Side-chain requirements of a minibinder against PhoP

An exposed, partly nonpolar protein surface poses a chemical problem: a binder must cover its greasy side chains while compensating nearby polar groups for the water they lose. The site studied here, on the alkaline phosphatase synthesis transcriptional regulatory protein PhoP from Planctomycetota, mixed both kinds of group across helices and loops. All structures and binding outcomes below were computed, and none was measured.

Target sequence: MEIKKILIAEDNPGLARVLAFKFKSCGYTPVSCADGQLAWDAFQADQFAAVVSDQEMPNMTGVELCQHVRSVNPDIPLFLVTGRQLELANTDAVASLDLSQIFAKPFSPGNVVKAVEAAIVKCGASA

Starting 70-residue binder: NNQAFEDFLKPGNITLEQLLRIQDRYDEITERLYEEAEKLSPEEREELYREHRYFYRVFLRALDKFEAQQ

A model of the two together, with the target as the first chain:
Amino acid sequence: MEIKKILIAEDNPGLARVLAFKFKSCGYTPVSCADGQLAWDAFQADQFAAVVSDQEMPNMTGVELCQHVRSVNPDIPLFLVTGRQLELANTDAVASLDLSQIFAKPFSPGNVVKAVEAAIVKCGASA
Amino acid sequence: NNQAFEDFLKPGNITLEQLLRIQDRYDEITERLYEEAEKLSPEEREELYREHRYFYRVFLRALDKFEAQQ
């Protein structure tokens, strides 16, 4: 079974729609959540091929969401988007998460989808 | 040039093809900001940010219009 769902955690509704439309136009099924807790609830209720999360969210940060995901799935591709890429990349918390990539804002939706596709293919090839 | 994309927001339905063209333009602008902003002069960078803000709004309005047609 080919999993095409992509979990998008983004509290800015415009950015969420823009990113989701790009994933949909590329053949994926985006599932958008407006905060990290909702995203964690969604992750536990379904099967996803990858997670793309904003770092700066209410209730649960992107790093916290990724920590929860890693507690139950060591292999799924994880991506963060942040306005503070350099500062975030240098933290011990990020080092332990095995993130596929951190994107700085502003980001290209096309580049995010390309990176996610590459990570999904690599994960599937390793299987 | 913003003028061609304003035509998509005129009365009448928007097609998926038109929406995809707006998406492509938005993607090009954001790619330039992400990859090239530090190489641009301050004036060029300001222009590119203004284009980004404009096309972001156009894209959201086009999405609203397309979804209302469904």

The binder's second and third helices lay against two stretches of the target, Asn12 to Ser25 and Phe103 to Asn111. Each mutant was made from, and compared with, the best design so far, termed the reference. All substitutions were in the binder.

1. Tyr56 to Gly was combined with Phe59 to Leu, both in the third helix. Tyr56 had rested on target Gly14, Leu15 and Val18, hydrogen-bonding to Asn12 and the Leu15 backbone, while Phe59 had covered target Val18 and Phe21. The modelled interface deteriorated sharply. Gly56 made no lasting contact and Leu59 reached only Val18. Removing two rings probably left the target helix poorly covered, although their shares could not be separated.

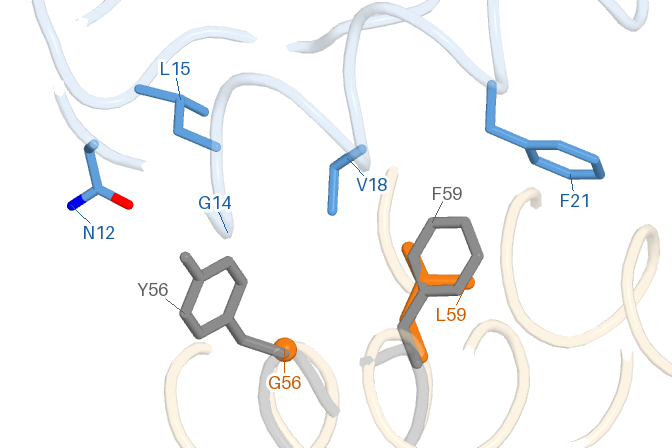
Tyr56 to Gly and Phe59 to Leu near target Asn12, Gly14, Leu15, Val18 and Phe21, with old side chains gray, new ones orange and target residues blue. Here and below, any dashes link polar atoms that lie close in one sampled model; some don't hold up in repeat predictions, and the text doesn't count them.

2. Thr30 to Val, in the second helix, accompanied Phe59 to Ala. Thr30 had grazed target Phe107, Ser108 and Pro109, and Phe59 had lain on Val18 and Phe21. The pair was predicted to be very harmful, and no reliable bound arrangement emerged. Loss of the ring, the threonine hydroxyl or both could have been responsible.

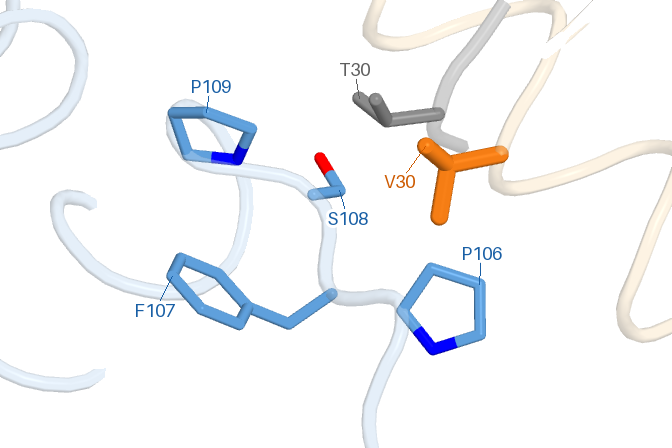
Thr30 to Val beside target Pro106, Phe107, Ser108 and Pro109.

3. Tyr56 to Met altered only the residue lying over target Gly14, Leu15 and Val18. The modelled interface deteriorated. Methionine still touched Leu15 and Val18 but lost Gly14 and both hydrogen bonds, and the contacts of binder Gln23 shifted. A flexible chain may have covered this patch less well than a flat ring.

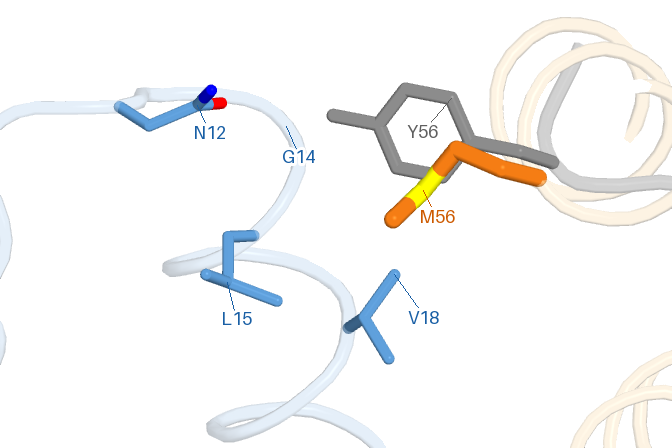
Tyr56 to Met with target Asn12, Gly14, Leu15 and Val18.

4. Gln23 to His changed a second-helix residue that had leaned on target Phe21 and Lys22 and hydrogen-bonded to Ser25 and the Lys22 backbone. The substitution was predicted to be helpful, and this mutant became the reference. His23 bonded instead to the backbone of target Val18 and nestled among Val18, Phe21, Lys22 and Pro109. Its compact ring apparently bridged the two target stretches while retaining a polar partner.

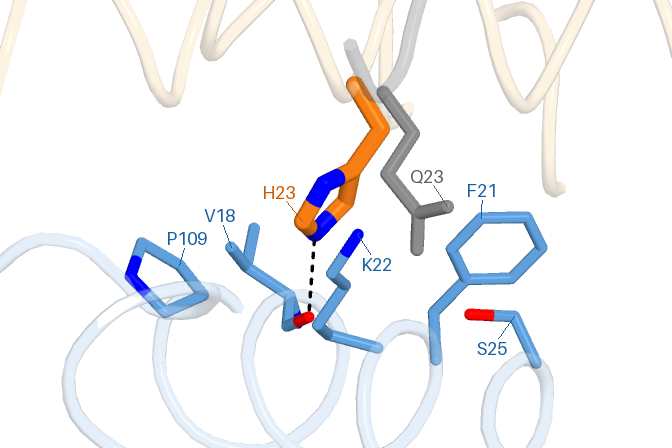
Gln23 to His among target Val18, Phe21, Lys22, Ser25 and Pro109.

5. Leu20 to Arg was paired with Tyr54 to Glu. Leu20, in the second helix, had touched target Phe21, whereas Tyr54, in the third, had no persistent partner. The modelled interface was no better or worse, and neither change was kept. Arg20 still met Phe21, plausibly through its aliphatic stem, and Glu54 remained unengaged.

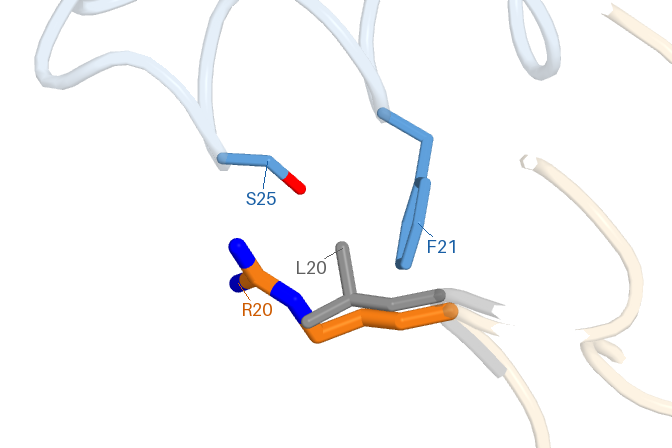
Leu20 to Arg near target Phe21 and Ser25.

6. Tyr34 to Ser shortened a second-helix side chain that had rested on target Ala104. The modelled interface improved, making this the new reference. Ser34 only brushed target Pro106, while binder Asp27 gained contact with Pro109. Removing bulk may have let the helix settle against the loop, but the contacts offered no firm explanation.

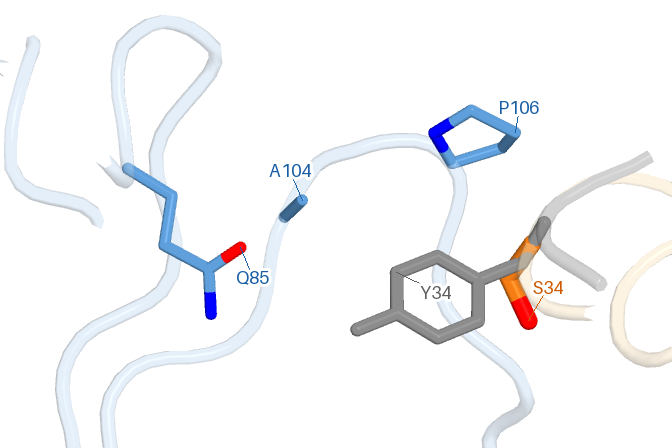
Tyr34 to Ser with target Gln85, Ala104 and Pro106.

7. Tyr26 to Phe was introduced with Asp64 to Trp. Tyr26, in the second helix, had contacted target Val18 and Pro109, and Asp64, in the third, had formed a salt bridge with target Arg17. Together they were predicted to be severely harmful, leaving no trustworthy pose. Replacing the arginine's counter-charge with a bulky ring was a plausible cause, though the missing tyrosine hydroxyl could also have mattered.

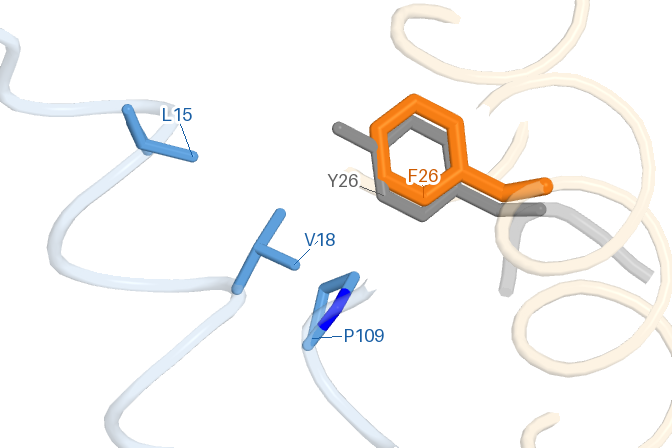
Tyr26 to Phe beside target Leu15, Val18 and Pro109.

8. Glu46 to Arg reversed a third-helix charge that had no steady contact with the target. It was predicted to be harmless but brought no gain, and the reference stood. Arg46 likewise found no partner, presumably being too distant for its charge to matter.

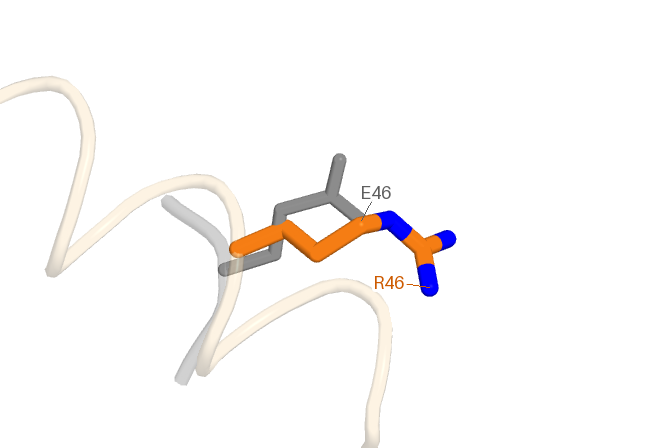
Glu46 to Arg, with no target residue near enough to draw.

9. Leu19 to Phe, in the second helix, came with Tyr56 to Arg. Leu19 had touched target Phe21, and Tyr56 had covered Gly14 and Val18 while bonding to Asn12 and the Leu15 backbone. The modelled interface deteriorated greatly, and the binder could not be placed with confidence. A charge on the nonpolar patch may have been costly, as may crowding at Phe21.

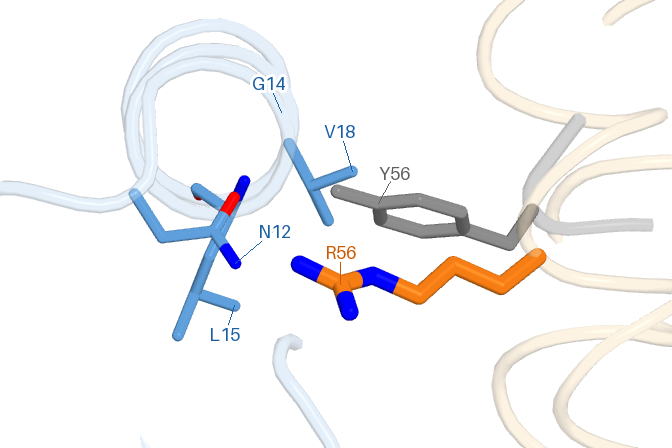
Tyr56 to Arg with target Asn12, Gly14, Leu15 and Val18.

10. Asp27 to Arg replaced a second-helix carboxylate that had hydrogen-bonded to target Ser108 and the Gly110 backbone and touched Pro109. This single substitution was predicted to be very harmful, with no dependable pose. Aspartate suits the exposed backbone amides at the start of a helix, whereas a long, positive arginine probably could neither accept those bonds nor fit the space.

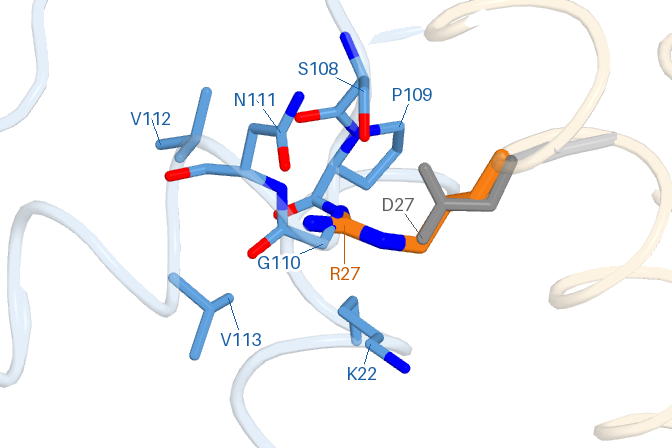
Asp27 to Arg, overlaid on the reference pose, near target Lys22, Ser108, Pro109, Gly110 and Asn111.

11. Tyr56 to Phe removed the hydroxyl from a residue bonded to target Asn12 and the Leu15 backbone and resting on Gly14 and Val18. The modelled interface held steady, and tyrosine was retained. Phe56 covered Gly14, Leu15 and Val18 without either hydrogen bond. Given the result with methionine, the ring appeared to be the important feature.

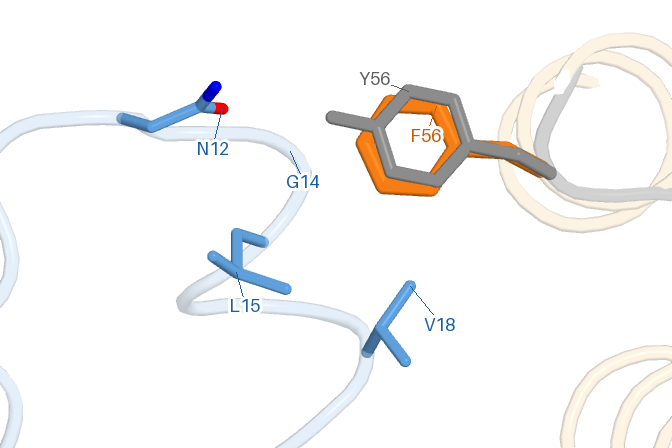
Tyr56 to Phe with target Asn12, Gly14, Leu15 and Val18.

12. Leu20 to His was combined with His52 to Met. Leu20 had contacted target Phe21, and His52, in the third helix, had scarcely reached target Pro106. The modelled interface improved, and both substitutions entered the reference. His20 stayed on Phe21, Met52 and binder Tyr49 now pressed against Pro106, and binder Thr30 hydrogen-bonded to the target Phe107 backbone. Closer nonpolar enclosure of the proline was a plausible reason, but neither substitution was tested alone.

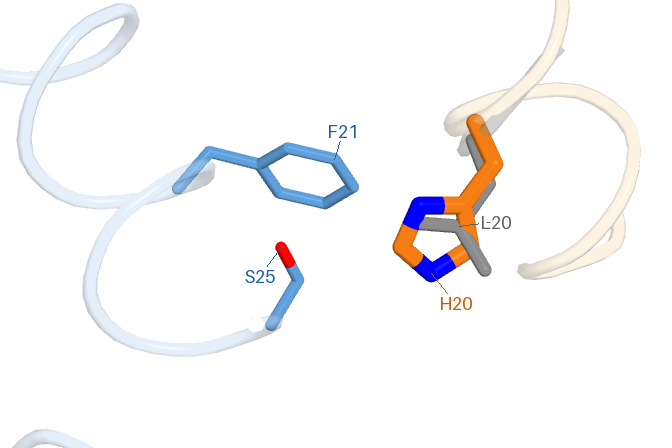
Leu20 to His near target Phe21 and Ser25.

13. Tyr56 to Phe was repeated in this reference, where tyrosine lay on target Gly14, Leu15 and Val18 with the same hydrogen bonds. Again it was predicted to be harmless, without benefit, and was not adopted. Phenylalanine preserved the packing, reinforcing the inference that the hydroxyl was dispensable.

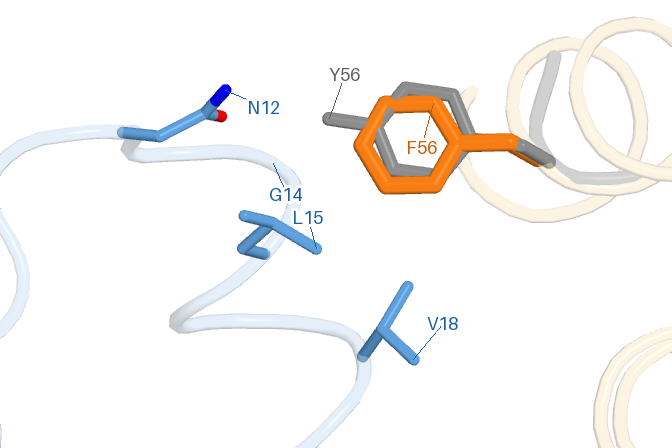
Tyr56 to Phe over target Gly14, Leu15 and Val18, with Asn12 nearby.

14. Thr30 to Tyr accompanied Tyr49 to Ile. Thr30 had touched target Phe107 and bonded to its backbone, and Tyr49, in the third helix, had rested on target Pro106. A large deterioration of the modelled interface followed. Tyr30 spread across target Pro106 to Pro109 without that hydrogen bond, Ile49 made no stable contact, and binder Tyr26 and Met52 lost their proline contacts. The larger residue at position 30 may have wedged the loop away, although shortening position 49 could also have contributed.

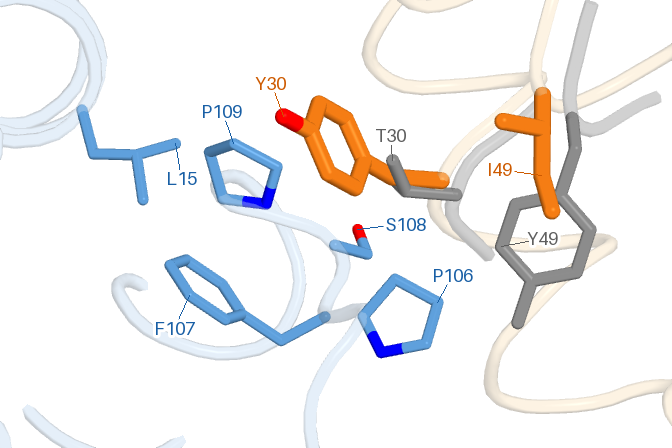
Thr30 to Tyr and Tyr49 to Ile with target Leu15, Pro106, Phe107, Ser108 and Pro109.

15. Lys39 to Leu changed a second-helix residue with no lasting target contact. The prediction was essentially unchanged, and lysine stayed. Leu39 also remained clear of the target, which likely explained the indifference, although binder Glu31 gained a contact with target Asn111.

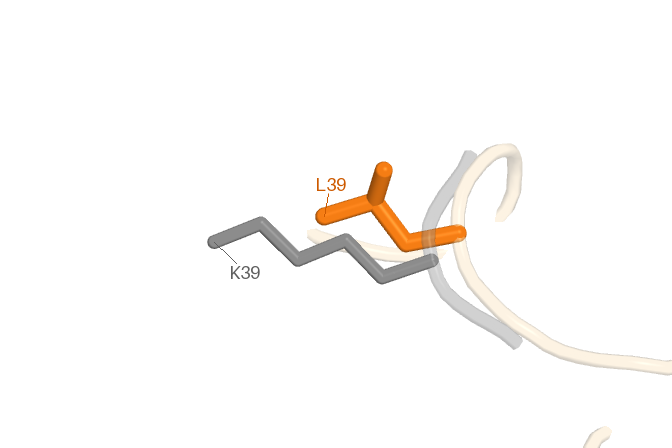
Lys39 to Leu, with no target residue within drawing range.

16. Leu60 to Asn placed a polar group at a third-helix position touching target Gly14 and Arg17. The effect on the modelled interface was neutral, so the reference was unchanged. Asn60 kept only the Gly14 contact, suggesting that leucine's contact with Arg17 contributed little.

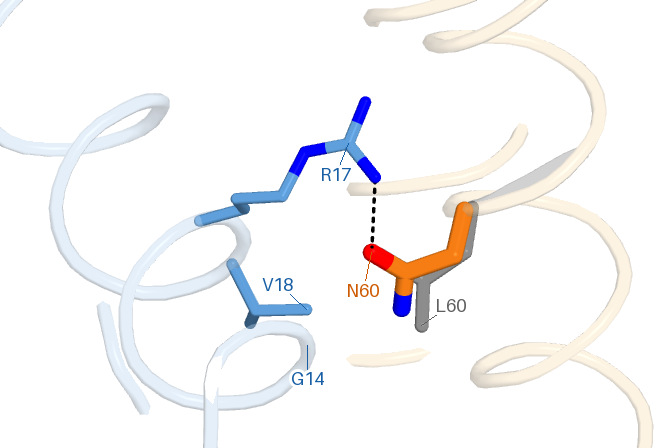
Leu60 to Asn beside target Gly14, Arg17 and Val18.

The best design was the twelfth mutant, carrying Leu20 to His, Gln23 to His, Tyr34 to Ser and His52 to Met. Its interface was predicted with confidence and was far better than that of the starting binder.

Final binder: NNQAFEDFLKPGNITLEQLHRIHDRYDEITERLSEEAEKLSPEEREELYREMRYFYRVFLRALDKFEAQQ

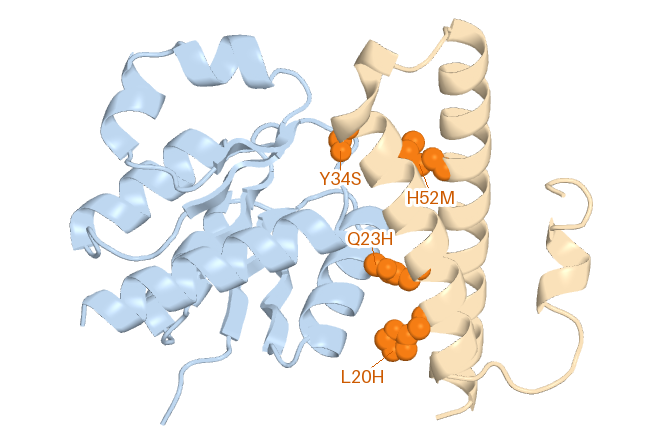
The final complex, with the target pale blue, the binder pale orange and side chains differing from the start as orange spheres.

For this target, the predictions favored an aromatic ring at binder position 56, either tyrosine or phenylalanine, over target Gly14, Leu15 and Val18. They also favored histidine at 23 between target Val18 and Pro109, aspartate at 27 facing target Ser108 and Gly110, and a small serine over tyrosine at 34. Evidence from paired substitutions, and therefore less certain, supported His20 with Met52 and the retention of Leu19, Tyr26, Thr30, Tyr49, Phe59 and Asp64. These residues covered the target's Val18, Phe21 and prolines, bonded to its Phe107 backbone and countered its Arg17. Binder positions 39, 46, 54 and 60 tolerated the changes tried. The predictions argued against arginine at 27 and loss of the ring at 56 and, more tentatively, against shrinking 59 or adding bulk at 30 or 64.